Side-chain changes in a nanobody directed at a Woesearchaeota eL8/eL30/eS12/Gadd45 domain protein

The nanobody covered a surface formed by a lysine-rich segment near the target's N terminus, a short helix carrying acidic and nonpolar side chains, and the loops flanking that helix. The target was a ribosomal protein eL8/eL30/eS12/Gadd45 domain-containing protein from Candidatus Woesearchaeota, possibly a single domain of it. Every structure and binding effect described here was computed, and none was measured.

Target sequence: MKKAGAKGIKAEKIKEYLDQRRLVIGTDRTISSLKRGRLEAVFITTNTPERVIKDIRHYAGISNAKVVPLKIPNEEFGIVCKKQYPISVAGVVKA

Starting nanobody (VHH), numbered sequentially like the target: QVQLQESGGGLVQAGGSLRLSCAASGSTSSIDIMGWYRQAPGKEREFVAGILTEGTTNYADSVKGRFTISRDNDTVYLQMNSLKPEDTAVYYCAALFLLGGNLLDPKRYWGQGTQVTVSS

Backbone model:
Amino acid sequence: MKKAGAKGIKAEKIKEYLDQRRLVIGTDRTISSLKRGRLEAVFITTNTPERVIKDIRHYAGISNAKVVPLKIPNEEFGIVCKKQYPISVAGVVKA
Amino acid sequence: QVQLQESGGGLVQAGGSLRLSCAASGSTSSIDIMGWYRQAPGKEREFVAGILTEGTTNYADSVKGRFTISRDNDTVYLQMNSLKPEDTAVYYCAALFLLGGNLLDPKRYWGQGTQVTVSS
Repeated sequence: MKKAGAKGIKAEKIKEYLDQRRLVIGTDRTISSLKRGRLEAVFITTNTPERVIKDIRHYAGISNAKVVPLKIPNEEFGIVCKKQYPISVAGVVKA
Repeated sequence: QVQLQESGGGLVQAGGSLRLSCAASGSTSSIDIMGWYRQAPGKEREFVAGILTEGTTNYADSVKGRFTISRDNDTVYLQMNSLKPEDTAVYYCAALFLLGGNLLDPKRYWGQGTQVTVSS
């Protein structure tokens, strides 16, 4: 369970979401899932394009999903997600 | 505490190769990601390549196919082939320490940098 302001998001937790098949990776897939109300949270990175951030915040506001701005760039987030490409956006599917 | 020491920079002609090394020392057992960034004059520091302890790698599009990152324990290497003048920059080794850390406040260590200059 995530707590606002009490704990961060460890890379270990991202691996846990991956193992549980709860992590949706990529801008288009995340926005699509967000529009359908399927996500509880969306991660963005320090260099996620501003236009994408605006779309994410808009749809997350409608679906009451939390937007979590990570303090790492998309290149590093890709590595954390065990991918050989940058990841600007990822979403967590509701349990 | 982690210290990073880069080596292997220098002057090379376009089309040439260089191999950078970065040795990590200190409390290194929890380093999860090691990588290379670079900064050219008047530009922001940019990602070049990174590697997790289990071997997952990632590269900037501008260097894919020309650069290879590898890791041997606490030493990370960057093999740079087919070098171009645009690759001229100070190259920095970076270590990201995630044990007990979090992605909202990542602990990160930088080396002092090594100059790579590619002449046309």

In the starting model, the binder's CDR3 lay along target residues Gly8 to Ala11 and Leu70 to Ile72. Binder Ile33, Phe47, Leu52 and Asn58 surrounded Ile79 of the target helix, while binder Tyr37 and Arg108 engaged target Glu76. Each design was made from the running best and compared with it, and all changes were in the binder.

Design 1. The change p.Pro106Phe replaced a CDR3 proline that rested against target Lys71 and Ile72. For binding to the target, it was predicted to be strongly detrimental. The variant could not be placed reliably, so contacts offered no explanation. The starting sequence remained the running best.

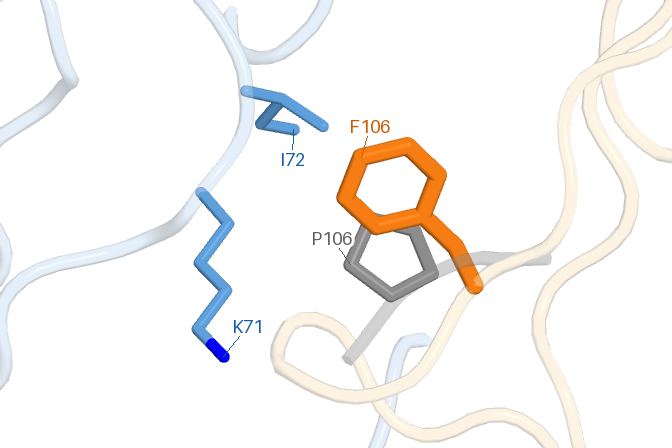
p.Pro106Phe beside target Lys71 and Ile72, with the old side chain gray, the new one orange and target residues blue. Here and below, any dashes link polar atoms that lie close in one sampled model; the text counts only contacts that most of the models share.

Design 2. In p.Asn102Glu + p.Pro106Tyr, the replaced CDR3 residues had touched target Gly8 (Asn102) and target Lys71 and Ile72 (Pro106). All told, the variant was predicted to bind much more weakly. Its position on the target was uncertain, and the loss could not be assigned to either change. Neither was kept.

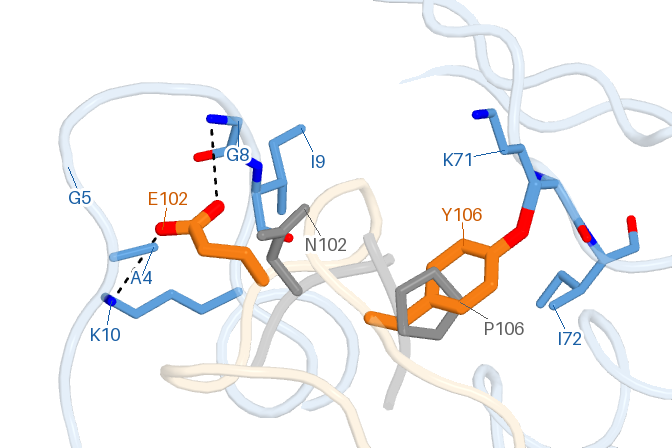
p.Asn102Glu + p.Pro106Tyr with target Gly8, Ile9, Lys10, Lys71 and Ile72.

Design 3. The pair p.Asn102Leu + p.Leu104Val altered CDR3 where both residues met target Gly8 and Leu104 also met target Leu70. With the binder so modified, its predicted affinity fell. No dependable arrangement of the complex emerged, leaving the cause unresolved, and both changes were dropped.

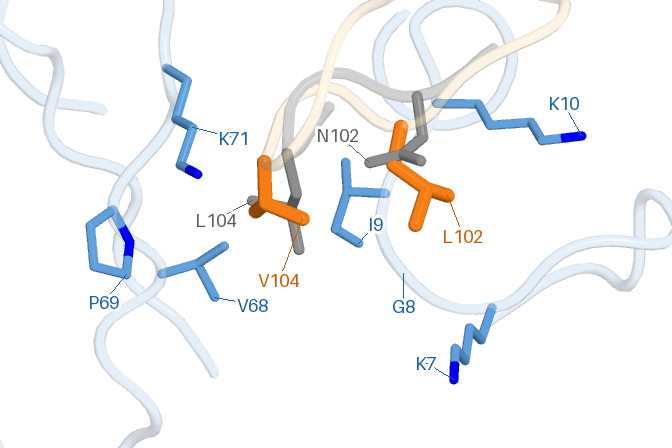
p.Asn102Leu + p.Leu104Val with target Lys7 to Lys10, Val68, Pro69 and Lys71.

Design 4. The change p.Asn58Leu replaced a CDR2 residue that hydrogen-bonded to the backbone of target Glu75 and Tyr85 and lay against Ile79, Gln84 and Tyr85. Following it, the binder was predicted to bind more strongly. Leu58 leaned on target Glu75 and Ile79, and binder Leu98 also reached Ile79. Nonpolar cover for this isoleucine apparently outweighed the lost hydrogen bonds. This design became the running best.

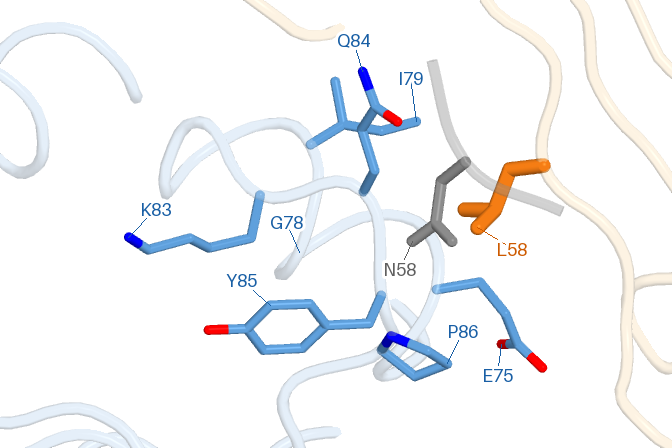
p.Asn58Leu with target Glu75, Ile79, Gln84, Tyr85 and Pro86.

Design 5. The change p.Leu104Asn replaced a CDR3 leucine then touching target Gly8, Ile9 and Leu70. The modelled complex showed essentially unchanged binding. Asn104 stayed against Gly8 and hydrogen-bonded to the backbone of target Pro69, while binder Leu98 lost its hold on target Ile72, Glu76 and Ile79. Gains and losses may have cancelled, and the change was not kept.

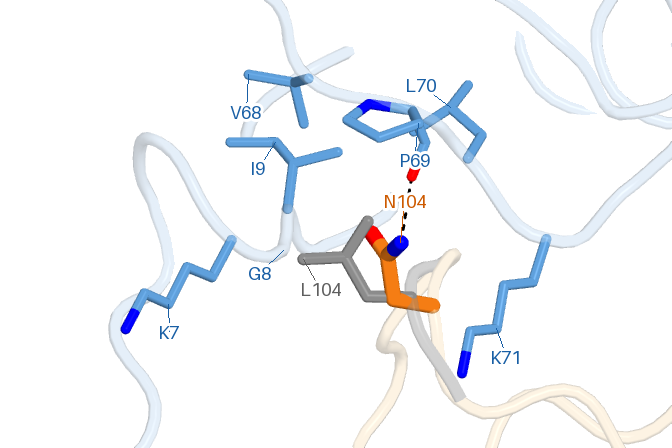
p.Leu104Asn with target Gly8, Ile9, Pro69 and Leu70.

Design 6. The change p.Leu104Tyr replaced the same leucine, next to target Gly8, Ile9 and Leu70. Following it, the complex was predicted to be far less stable. Tyr104 kept Gly8 and Ile9 but met target Val68 instead of Leu70. A large, rigid ring probably fitted poorly between these two stretches of the target, and the leucine was retained.

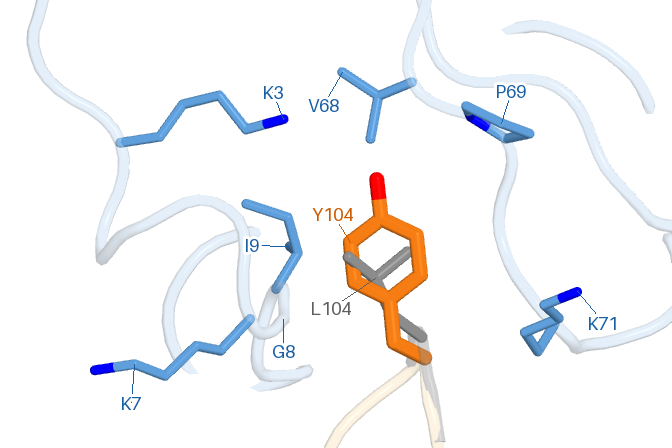
p.Leu104Tyr with target Gly8, Ile9, Val68 and Pro69.

Design 7. The change p.Leu103Ala shortened a CDR3 side chain nestled among target Ile9, Lys10, Ala11, Leu70, Ile72 and Val80, at a position whose backbone hydrogen-bonded to that of target Ile9 and Lys71. Its predicted effect on binding was detrimental. Ala103 preserved the backbone bonds but lost the side-chain contacts, suggesting that this largely hydrophobic pocket needed filling. The change was discarded.

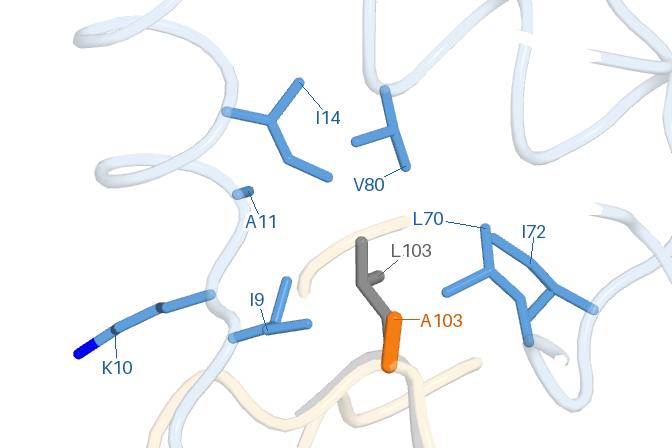
p.Leu103Ala with target Ile9, Ala11, Leu70, Ile72 and Val80.

Design 8. The change p.Pro106Lys replaced the CDR3 proline adjoining target Lys71 and Ile72. All told, the variant was expected to bind much more weakly. It could not be positioned with confidence, so repulsion between the new lysine and target Lys71 remained only a conjecture. The running best stood.

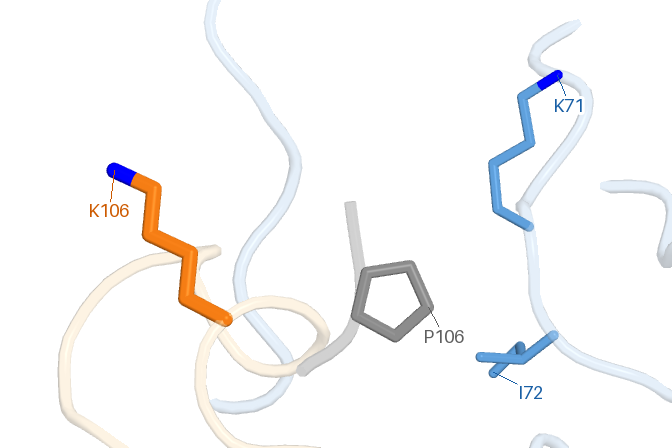
p.Pro106Lys, laid onto the earlier design's pose, beside target Lys71 and Ile72.

Design 9. The change p.Leu104Phe again replaced the leucine bordering target Gly8, Ile9 and Leu70. The binder's computed affinity fell sharply. Phe104 spread across target Ile9 and Val68 to Lys71, but binder Asn102 lost a hydrogen bond to the Ile9 backbone. As with tyrosine, the ring may have disturbed the seating of the loop despite its broad contact. It was not adopted.

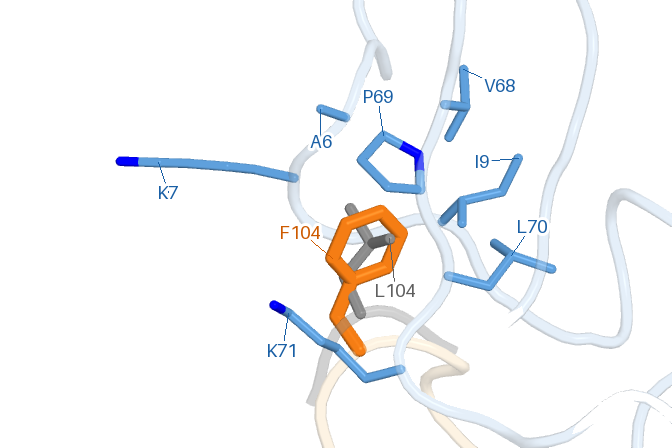
p.Leu104Phe with target Ile9 and Val68 to Lys71.

Design 10. The change p.Asn102Pro replaced a CDR3 residue that touched target Gly8 and hydrogen-bonded to the Ile9 backbone. Following it, the binder was predicted to bind far more weakly. Pro102 only grazed target Gly8 to Lys10, and binder Leu103 lost contact with target Ile72. Proline donates no hydrogen bond and restricts the backbone, and either property could have upset the loop. The asparagine stayed.

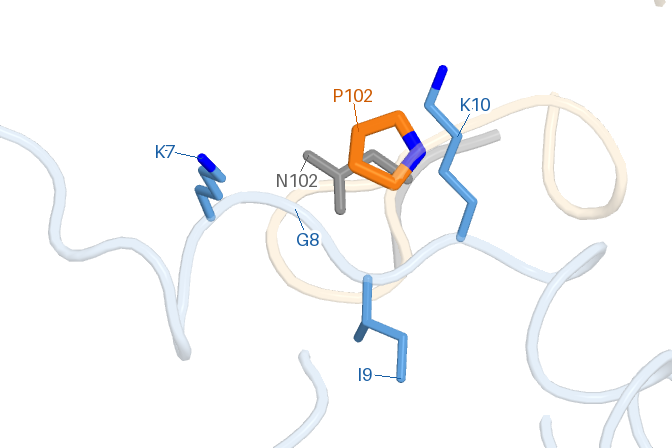
p.Asn102Pro with target Lys7 to Lys10.

Design 11. In p.Leu58Gly + p.Leu103Ser, one replaced leucine had lain against target Glu75 and Ile79, and the other had filled the pocket lined by target Ile9, Leu70, Ile72 and Val80. The modelled complex showed severely impaired binding. Gly58 scarcely reached Ile79, while Ser103 touched only target Lys10 and lacked the backbone bonds. Stripping both nonpolar patches was the likely cause, although their shares could not be separated. Neither change was kept.

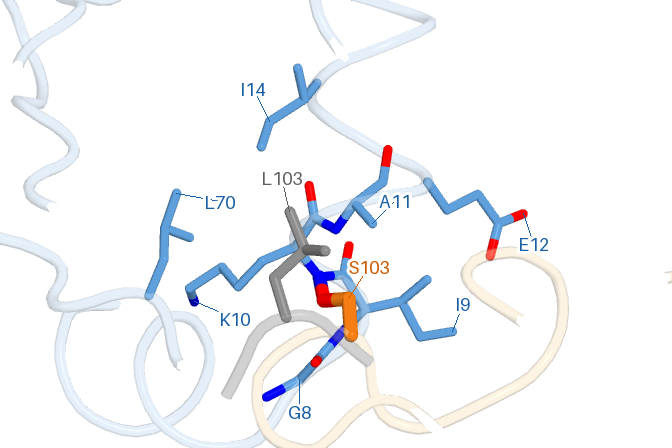
p.Leu103Ser with target Ile9, Lys10, Ala11 and Leu70.

Design 12. In p.Leu52Asn + p.Pro106Phe, the CDR2 leucine had touched target Ile79, and the CDR3 proline target Lys71 and Ile72. Following these changes, the complex was predicted to be more stable. Asn52 remained against Ile79 and hydrogen-bonded to its backbone, Phe106 took over the proline's partners, and binder Glu54 formed a salt bridge with target Lys82. Neither change could be credited alone. Given design 1, the effect of Phe106 seemed to depend on its background, which now included Asn52 and Leu58. This design became the running best.

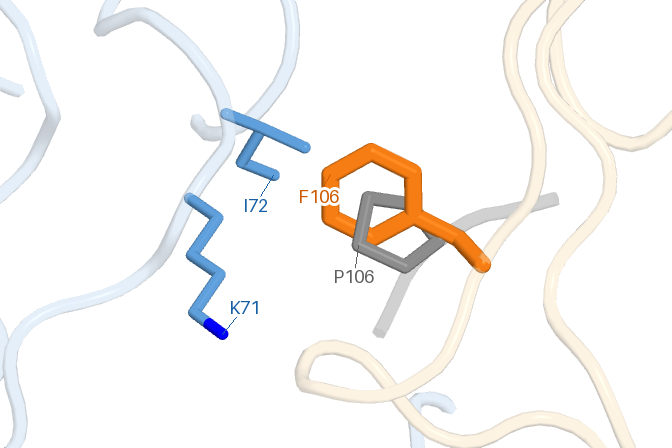
p.Pro106Phe beside target Lys71 and Ile72.

Design 13. The pair p.Leu104Asp + p.Phe106Lys replaced CDR3 residues then touching target Ile9, Val68 and Leu70 (Leu104) and target Lys71 and Ile72 (Phe106). For binding, the combination was predicted to be detrimental. Both new side chains met only Lys71, and binder Asn102 let go of target Gly8 and Ile9. Losing cover over Ile72 may have contributed, but this design alone could not separate the changes. Both were dropped.

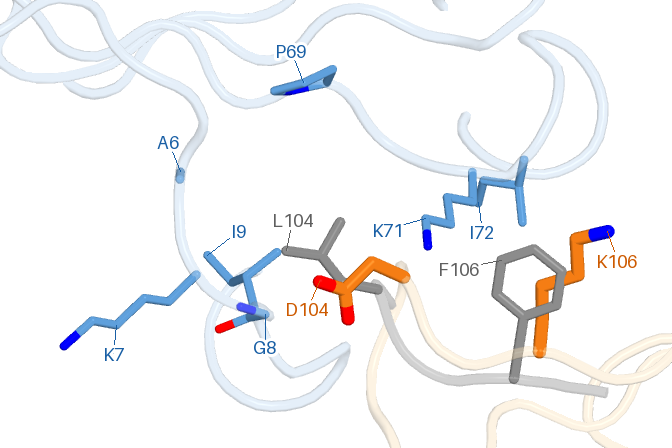
p.Leu104Asp + p.Phe106Lys with target Gly8, Ile9, Lys71 and Ile72.

Design 14. The change p.Leu104Asp, on its own, replaced the leucine contacting target Ile9, Val68 and Leu70. All told, the variant was predicted to bind about as well as the running best. Asp104 merely brushed target Ala6 to Ile9 and Lys71, while binder Leu103 picked up Leu70. A small polar residue thus seemed tolerable here, which pointed to Lys106 as the main liability in design 13. The aspartate was not carried forward.

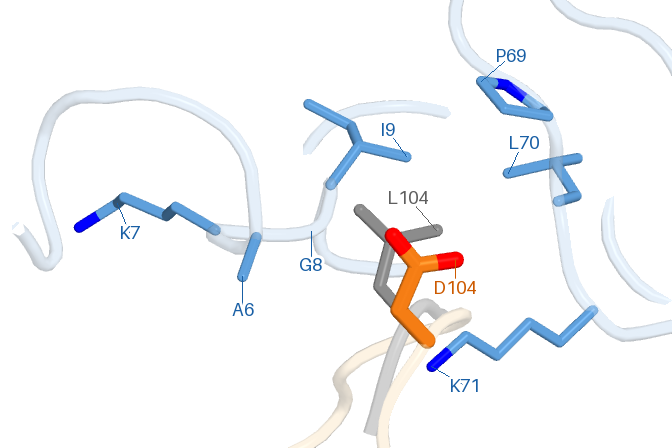
p.Leu104Asp with target Ala6 to Ile9 and Lys71.

Design 15. The change p.Leu104Ile substituted an isomer for the leucine beside target Ile9, Val68 and Leu70. The binder's predicted affinity fell. Ile104 touched target Gly8 and Leu70, and hydrogen bonds from binder Gly100 to target Lys10 and from binder Asn102 to target Ile9 disappeared. Branching close to the backbone may have strained the loop. The running best was unchanged.

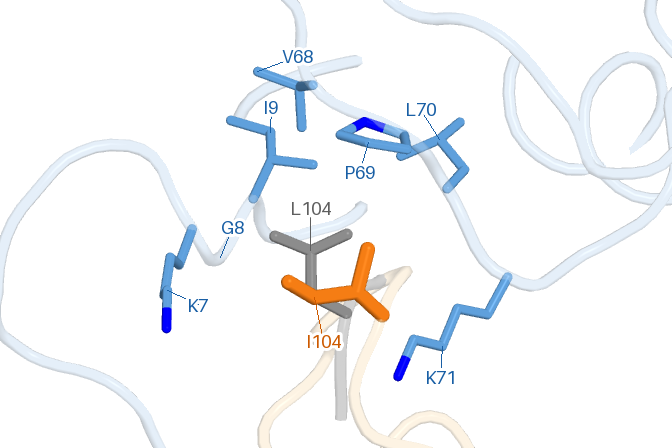
p.Leu104Ile with target Gly8, Ile9, Val68 and Leu70.

Design 16. In p.Leu58Asn + p.Arg108Lys, the CDR2 leucine had spanned target Glu75, Ile79 and Gln84 to Pro86, and the CDR3 arginine had formed a salt bridge with target Glu76. Following these changes, the binder was expected to bind much more weakly. Asn58 recovered its original hydrogen bonds and Lys108 kept the salt bridge, but binder Ile33 lost contact with Glu76. The result agreed with the preference for leucine in design 4, although Lys108 may have added to the loss. Neither change was retained.

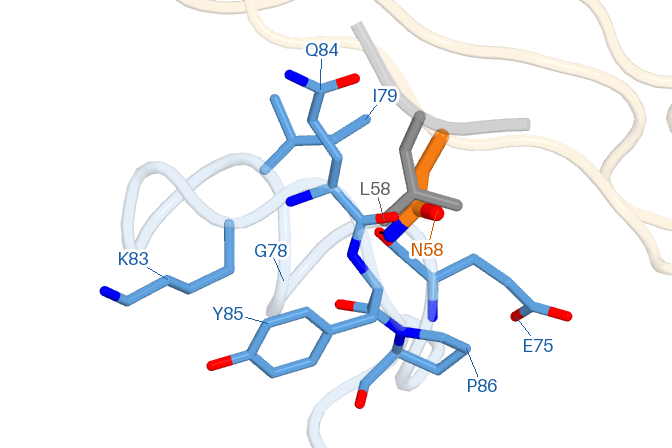
p.Leu58Asn with target Glu75, Ile79, Gln84, Tyr85 and Pro86.

Design 17. The change p.Asn102Met replaced the CDR3 asparagine that lay against target Gly8 and bonded to the Ile9 backbone. The computed complex showed impaired binding. Met102 touched target Gly8 and Lys10 without that bond, binder Gly100 lost its bond to Lys10, and binder Leu103 lost contact with Ile9. As in design 10, a polar side chain seemed better suited to this stretch of backbone. The change was discarded.

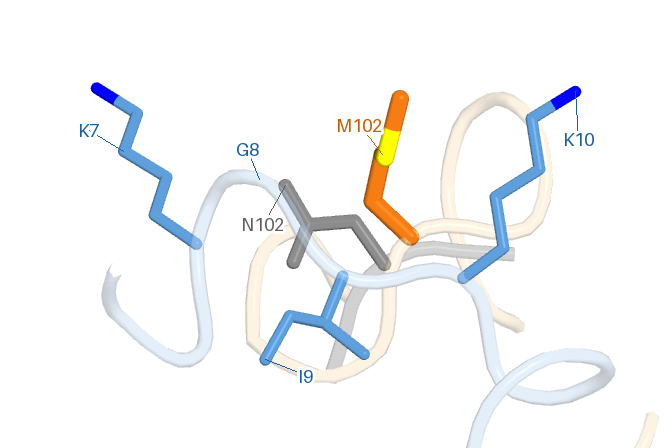
p.Asn102Met with target Lys7 to Lys10.

Design 18. The change p.Leu104Asn replaced the leucine against target Ile9, Val68 and Leu70, now in a binder carrying Asn52 and Phe106. Following it, the complex was predicted to be more stable. Asn104 lay along target Gly8, Leu70 and Lys71 and hydrogen-bonded to the backbone of both Pro69 and Lys71, while binder Leu103 gained Leu70 and Ile72. The bond to Lys71, absent in design 5, and the better seating of Leu103 could explain the different result. This design became the running best.

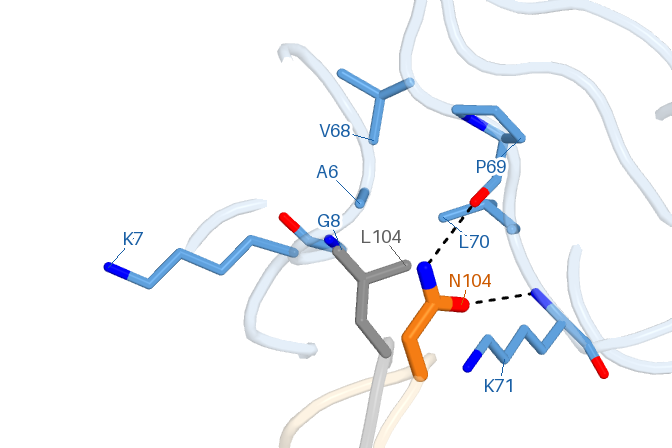
p.Leu104Asn with target Gly8, Pro69, Leu70 and Lys71.

Design 19. The change p.Gly101Trp replaced a CDR3 glycine whose backbone hydrogen-bonded to that of target Ala11. For binding, it was predicted to be strongly detrimental. Trp101 leaned on target Lys2 and Lys10 without the backbone bond, and binder Leu103 lost contact with target Ile72. The close approach probably depended on the small size or flexibility of glycine. The change was not kept.

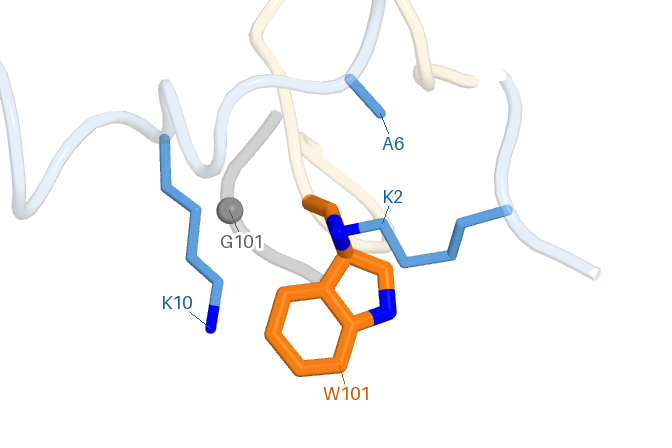
p.Gly101Trp, with the old binder laid onto the new pose, beside target Lys2, Ala6 and Lys10.

The best design overall was design 18, carrying p.Leu52Asn + p.Asn58Leu + p.Leu104Asn + p.Pro106Phe. It was predicted to bind far better than the starting nanobody, and its interface was modelled with confidence.

Final sequence: QVQLQESGGGLVQAGGSLRLSCAASGSTSSIDIMGWYRQAPGKEREFVAGINTEGTTLYADSVKGRFTISRDNDTVYLQMNSLKPEDTAVYYCAALFLLGGNLNDFKRYWGQGTQVTVSS

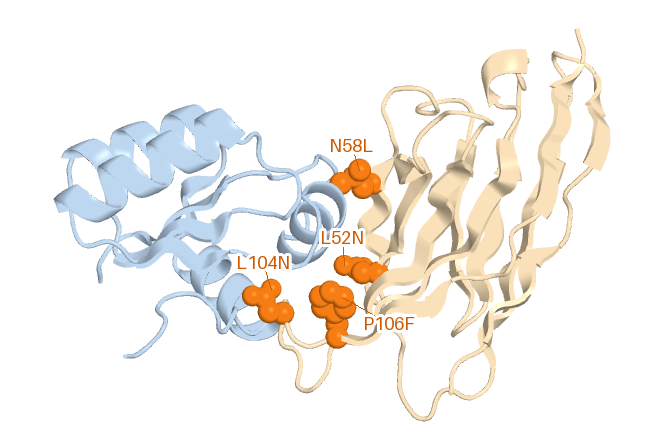
The whole final complex, with the target pale blue, the binder pale orange and the side chains that differ from the start as orange spheres.

The predictions favored a binder that filled the target's nonpolar patches and hydrogen-bonded to the backbone around them. In CDR3, Leu103 occupied the pocket formed by target Ile9, Ala11, Leu70, Ile72, Phe77 and Val80, with Gly101 lying close against Ala11. Position 104 did best with a small amide bonded to target Pro69 and Lys71, although that advantage depended on the background. Phe106 covered target Lys71 and Ile72 but was likewise favored only alongside other changes. Asn102 was preferred over its replacements, even though it made no clear contact in the final model.

At the target helix, the predictions favored nonpolar Leu58 beside Ile79, with binder Ile33, Asn52 and Thr56 completing the surround. Binder Tyr37 and Arg108 supplied a hydrogen bond and a salt bridge to target Glu76, and binder Glu54 paired with target Lys15, though none of these three was varied alone. The predictions disfavored shrinking binder Leu103, aromatic rings or isoleucine at 104, lysine at 106, proline or methionine at 102, and the bulk of tryptophan at 101.